Biochemist: How does a binder cover exposed methionine and leucine side chains on β-strands while also satisfying the charged and polar groups around them? That is the problem at this site on an Hcp family type VI secretion system effector from Pantoea.

The target sequence is: MNALYLQISHINGSSQDEQHTGWLDVMDYHWGGQRDKRFGGTVNFRNLRVNTMLDQATPPLVLYAANGNPLSKVVLAACKAGGVQQEFYRITLEGARVVAFSLDETSEGTLAEYEFEADCFKIQYWDQRPDGGRAAEVRAGWNVKNNVSVF

The starting 64-residue minibinder is: MDFEDLTEEDEKRAQEMFEKAPKAVQRIVKRNQKDVKGEKERQYRAYLVLARYYAIVDRRLGRR

Predicted structure:
């Protein structure tokens, strides 16, 4: 099972994973984009939506939603299963904003859902080599505000 | 776990996990299964969310 973690600049989550201490534990995410066919081919990037549990990051994330202030960086990391959690891709948002949150009470705790938009989206990926190490990074990025590539 | 590695026992476990999960988690699973072709892919997507949810819960409860 691939594990998911979220890091937010200057905000501590409650993850106890050795490689992602202080991140948020993530049970699911959704992200994507679509080129708008009607208006000359601009890209409409969807918000990054993440499902987590209520933790110490929740109050400051709610405050950022309320005040609209940007978060300098939000990082979603995906890790391959195994004894040592090796990241095989990242989605990085720069100039991010919390545009939605919700909390749902359950018998096992409170679920949290956050949505982020961003000025800039970046993707990093690493193939697994036959010996189990990581191959060279492949990367791409886009600045939505200025409509240009970054990296 | 890859899609191709999903066993009959894994499918049974995923169904049991789904039935025991809170409604809010079940809604996430169902949202992820919307418009998905193929029963194996639907089951795999359910298993990923449920397994992560329970792993996080177990860690927070000091793990049983």
């Amino acid at each position: 099972m691939n594990a998911l973690y979220l890091q937010i600049s200057h905000i501590n989550g409650s993850s106890q994973d050795e490689q992602h201490t202080g991140w948020l534990d993530v049970m699911d995410y959704h992200w994507g984009g679509q080129r708008d066919k009607r208006f000359g081919g601009t890209v409409n990037f969807r918000n990054l939506r993440v499902n987590t549990m209520l933790d110490q990051a929740t109050p400051p994330l709610v405050l950022y939603a309320a005040n609209g202030n940007p978060l300098s960086k939000v990082v979603l990391a995906a890790c391959k299963a195994g004894g040592v959690q090796q990241e095989f891709y990242r989605i990085t948002l720069e100039g991010a904003r919390v545009v939605a949150f919700s909390l749902d009470e359950t018998s096992e705790g409170t679920l949290a859902e956050y949505e982020f938009e961003a000025d800039c989206f970046k993707i990093q990926y690493w193939d697994q080599r036959p010996d189990g190490g990581r191959a060279a990074e492949v990367r791409a990025g886009w600045n939505v505000k200025n409509n240009v590539s970054v990296f | 776990m890859d899609f191709e590695d999903l066993t009959e026992e894994d499918e049974k476990r995923a169904q049991e996990m789904f039935e025991k999960a809170p409604k809010a988690v079940q809604r996430i699973v169902k949202r992820n299964q919307k418009d998905v072709k193929g029963e194996k892919e639907r089951q795999y997507r359910a298993y990923l969310v449920l397994a992560r949810y329970y792993a996080i819960v177990d860690r927070r409860l000091g793990r049983r």

Structural biologist: It approaches those strands mainly with helices 2 and 3. However plausible, the structures and binding effects here are all computed, not measured.

Biochemist: Can you tell me how binding shifts, if at all, with A24L?

Structural biologist: It isn't predicted to shift. On helix 2, Leu24 keeps alanine's contacts with target Asp104 and Leu111 and adds Thr106. Salt bridges to target Asp104 and Asp55 disappear, perhaps offsetting the extra packing. The starting design remains the current lead.

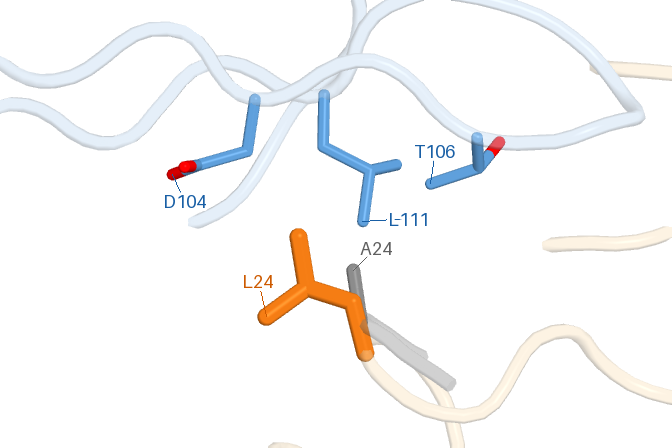
A24L beside target Asp104, Thr106 and Leu111, with the old side chain gray, the new one orange and target residues blue. In every panel, a dashed line is a polar contact in that particular model; the description keeps to bonds found in a majority of the models.

Biochemist: Is binding enhanced by A24V?

Structural biologist: No, predicted binding is essentially unaltered, so alanine stays. Valine touches the same target residues, Asp104 and Leu111, while binder Val25 loses its contact with that leucine. Extra bulk here seems to buy nothing.

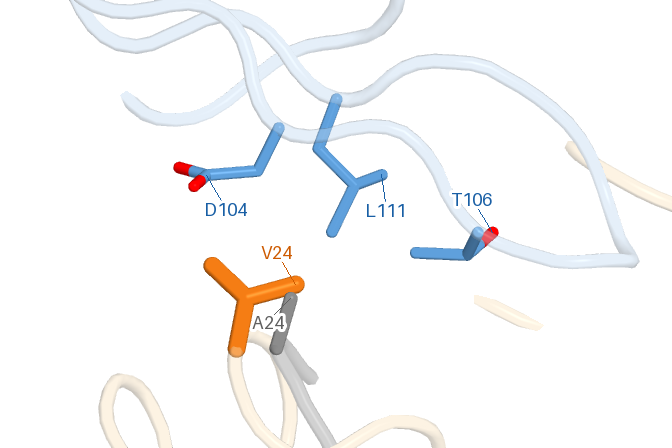
A24V beside target Asp104, Thr106 and Leu111.

Biochemist: If R52I were made, would you call the result a stronger or weaker binder?

Structural biologist: Far weaker, by prediction. From helix 3, Arg52 lies against target Met1, Leu4 and Met27 and hydrogen-bonds to the backbone of Asn2 and Met27. Isoleucine lacks that reach and those donors, which may be why the variant cannot be placed reliably. Arginine stays.

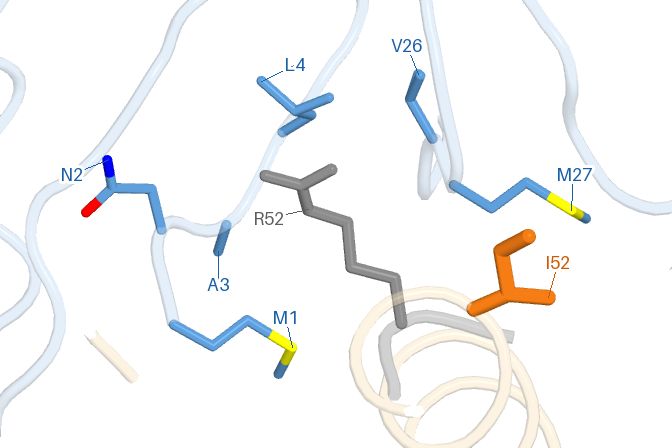
R52I, overlaid on the earlier design's pose, near target Met1, Asn2, Leu4 and Met27.

Biochemist: Does Y53R damage the interface?

Structural biologist: Yes, predicted binding suffers badly, and the replacement is dropped. Binder Tyr53, on helix 3, covers target Met27, Met53 and Leu111. With arginine, no dependable binding arrangement emerges, probably because burying a charge against that greasy patch is costly.

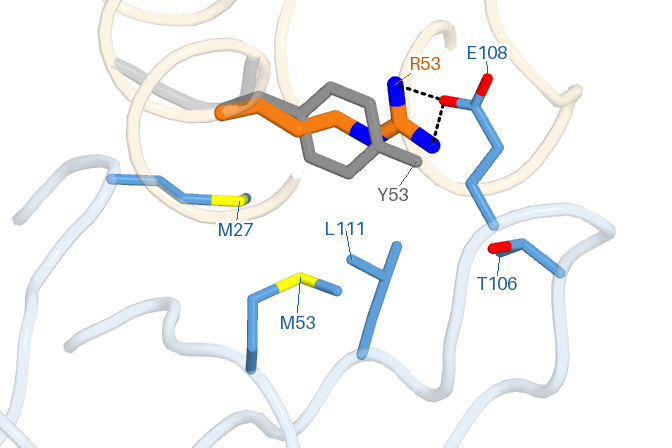
Y53R facing target Met27, Met53 and Leu111.

Biochemist: Hypothetically, would V57Y make binding worse or better?

Structural biologist: Worse, in the model. Val57 on helix 3 rests against target Glu108. Tyrosine keeps that contact and adds a hydrogen bond to the glutamate, so the contacts don't explain the decline. Valine is retained.

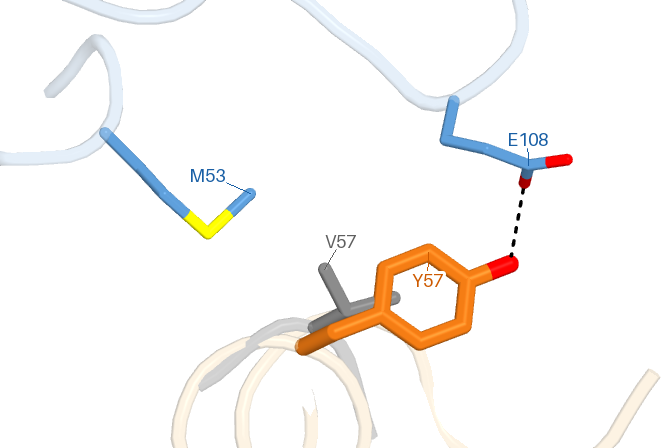
V57Y near target Met53 and Glu108.

Biochemist: Which way, if any, does binding shift with Q33H?

Structural biologist: Predicted binding shifts upward, and this becomes the current lead. Gln33 on helix 2 has no stable partner, whereas histidine hydrogen-bonds to target Asp28, and binder Asn32 gains a hydrogen bond to target Arg49. This polar network apparently outweighs the contacts that binder Ala24 and Arg27 lose around target Asp104.

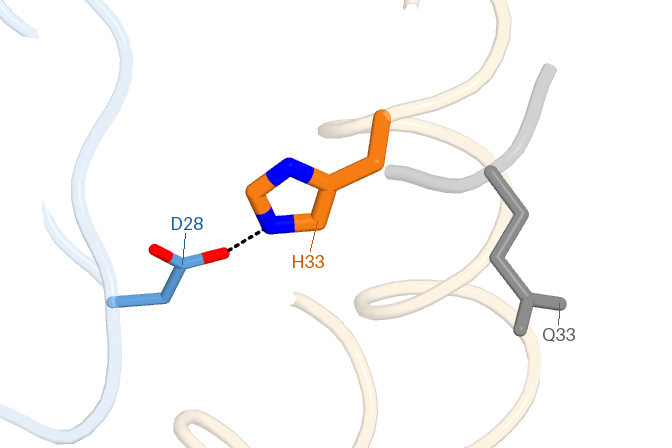
Q33H beside target Asp28.

Biochemist: Does N32Q enhance binding on that background?

Structural biologist: No, modelled binding is diminished, so asparagine stays. Binder Asn32 hydrogen-bonds to target Asp28, Arg49 and Asn51. Glutamine keeps only Asp28 as a partner, and binder His33 loses its own bond there. The extra methylene probably pushes the amide out of register.

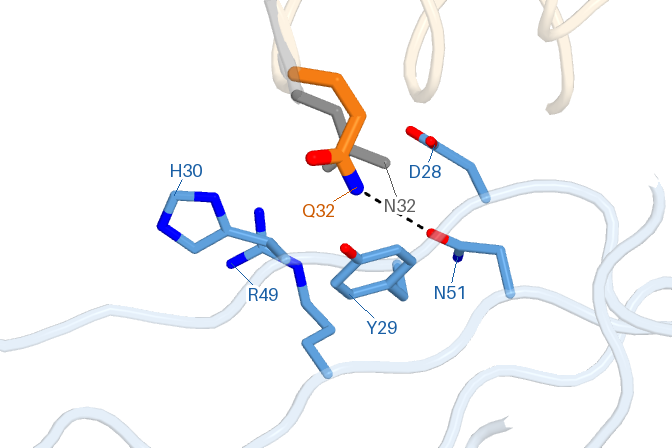
N32Q among target Asp28, His30, Arg49 and Asn51.

Biochemist: Would V29L give a stronger or weaker binder?

Structural biologist: A weaker one is predicted, and it is set aside. Neither side chain at this helix 2 position steadily touches the target, but binder Asn32 loses its packing against target Asp28. Leucine may alter how the helix sits.

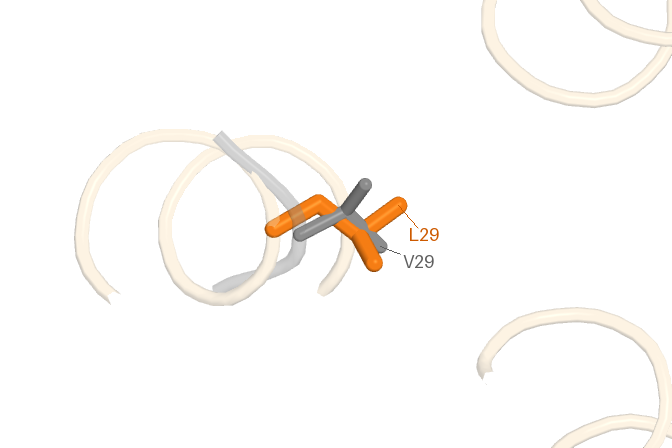
V29L, with no target residue close enough to be drawn.

Biochemist: Can you tell me whether R59E damages the interface?

Structural biologist: No, binding is expected to hold. Arg59 on helix 3 forms a salt bridge with target Asp25, while glutamate leans on target Gln16 instead. Since even charge reversal is tolerated, that bridge seems dispensable. Without a gain, the current lead keeps arginine.

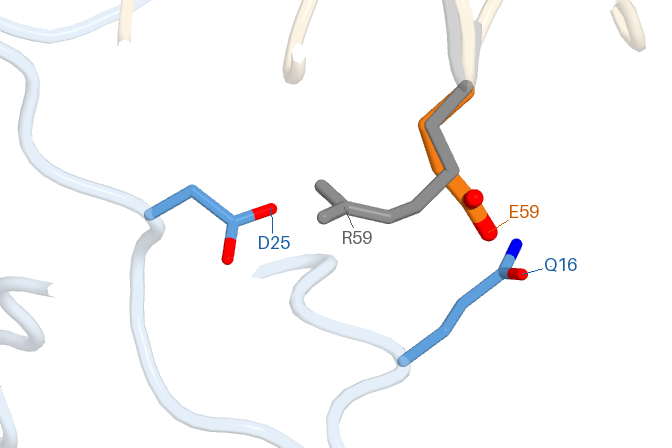
R59E near target Gln16 and Asp25.

Biochemist: Would V57N make this binder worse or better?

Structural biologist: Worse, the prediction says, so valine stays. Asparagine swaps packing against target Glu108 for a hydrogen bond, and binder Ile28 and Ile56 lose touch with target Met27 and Met53, respectively. As with tyrosine, bonding to this glutamate may not repay the cost of displacing water.

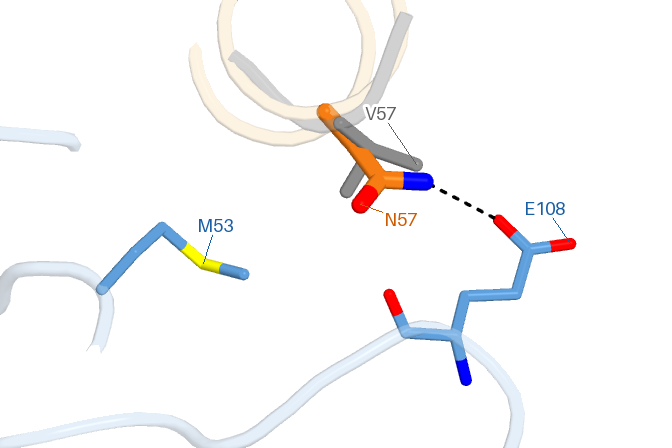
V57N near target Met53 and Glu108.

Biochemist: How does binding shift, if at all, with L48I?

Structural biologist: No real shift is computed, and leucine is kept. Either isomer reaches from helix 3 to target Met1, suggesting that this contact is indifferent to where the side chain branches.

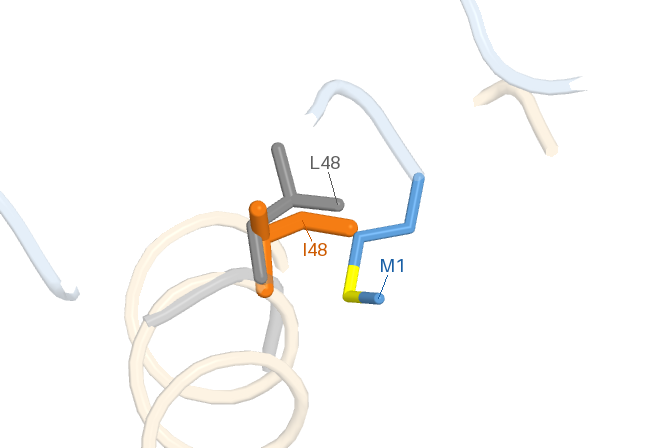
L48I beside target Met1.

Biochemist: Is binding enhanced by the replacement R31A?

Structural biologist: No, it is predicted to diminish. Arg31 on helix 2 lies against target Arg49 despite their like charges, and forms a salt bridge with target Glu113. Alanine only grazes Arg49 and loses the bridge, while packing around target Met27 thins. Those losses seem to exceed any relief from repulsion, so arginine stays.

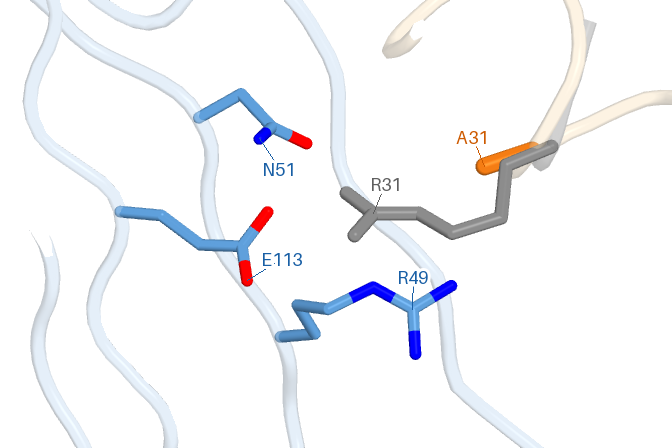
R31A facing target Arg49, Asn51 and Glu113.

Biochemist: With Y53F, would you call the result stronger or weaker?

Structural biologist: Stronger, as modelled, and this step is carried forward. Phenylalanine keeps tyrosine's contacts with target Met27, Met53 and Leu111, and both it and binder Tyr54 now touch target Glu108. Shedding the hydroxyl plausibly suits this largely nonpolar patch.

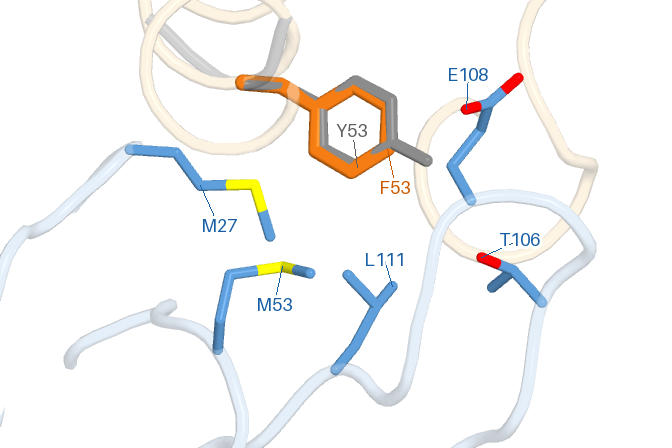
Y53F among target Met27, Met53, Glu108 and Leu111.

Biochemist: Does F53W then damage the interface?

Structural biologist: Yes, binding is expected to suffer, so phenylalanine remains. Tryptophan meets the same target residues, and binder Val25 and Ile28 even gain packing. The contacts offer no explanation, though the larger ring may fit less comfortably.

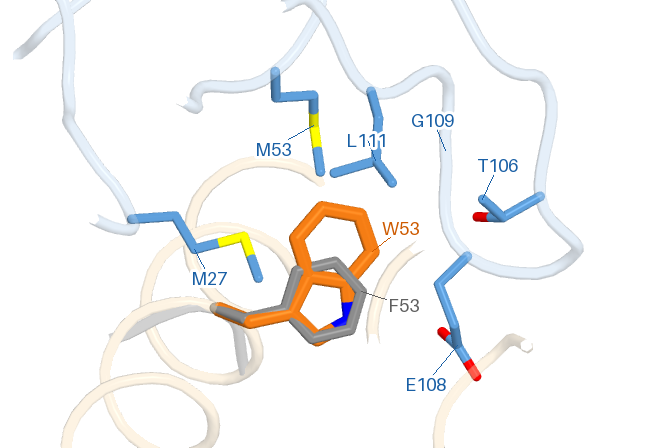
F53W among target Met27, Met53, Glu108 and Leu111.

Biochemist: Suppose the step is I56Y. Is binding worse or better?

Structural biologist: Worse, by prediction, and isoleucine stays. Ile56 on helix 3 touches target Asp25, Met27 and Met53. Tyrosine keeps Asp25 and hydrogen-bonds to the backbone of target Val26, but leaves the methionines. Binder Arg52 also loses its salt bridge to target Asp28. The new bond seems poor compensation.

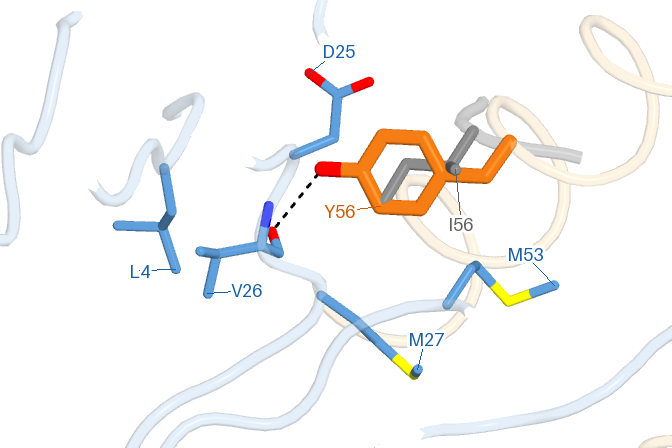
I56Y near target Asp25, Val26, Met27 and Met53.

Biochemist: Does binding shift with L6F, and which way?

Structural biologist: It shifts upward in the prediction, making this the current lead. Neither residue at this binder loop position has a lasting target contact, and binder Tyr54 loses touch with target Glu108. The contacts don't account for the gain; an effect on the binder's own fold is only a guess.

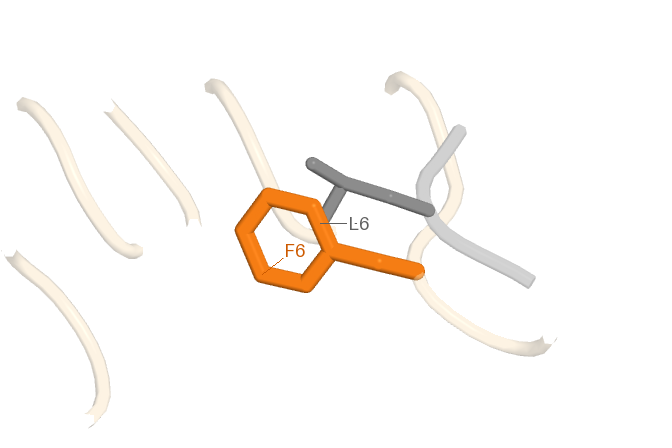
L6F, with no target residue near enough to be drawn.

Biochemist: Which design comes out best overall?

Structural biologist: The one carrying L6F+Q33H+Y53F, which is predicted to be far better than the start and has a confidently modelled interface.

Its sequence is: MDFEDFTEEDEKRAQEMFEKAPKAVQRIVKRNHKDVKGEKERQYRAYLVLARFYAIVDRRLGRR

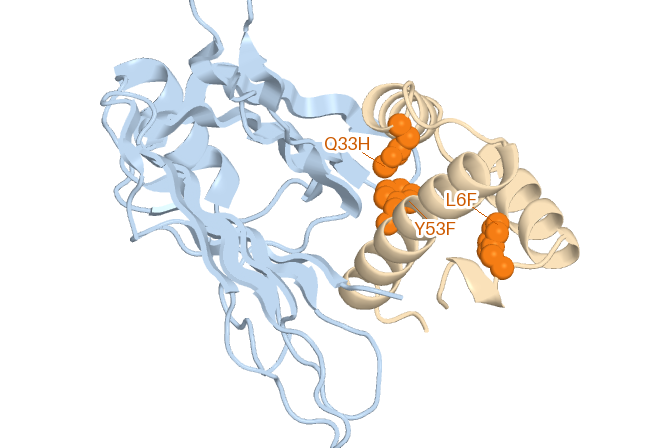
The whole final complex, with the target pale blue, the binder pale orange and the side chains changed by L6F+Q33H+Y53F as orange spheres.

Biochemist: So what does this target want from a binder?

Structural biologist: The predictions favor a nonpolar centre on helix 3, with binder Phe53 and Ile56 covering target Met27 and Met53, and the phenyl ring extending to target Leu111. Alongside, they favor arginine at binder position 52, long enough to pack while bonding to the target's backbone and Asp28.

On helix 2, they favor well-placed polar groups: Arg31 paired with target Glu113, the short amide of Asn32 among target Asp28, Arg49 and Asn51, and His33 bonded to that same aspartate. They also prefer valine at binder positions 29 and 57 and phenylalanine at 6, while positions 24, 48 and 59 tolerate the replacements tried.

They argue against removing binder Arg31 or Arg52, lengthening Asn32, or putting a positive charge or a larger ring at position 53. They also discourage trading nonpolar packing for a hydrogen bond at binder positions 56 and 57.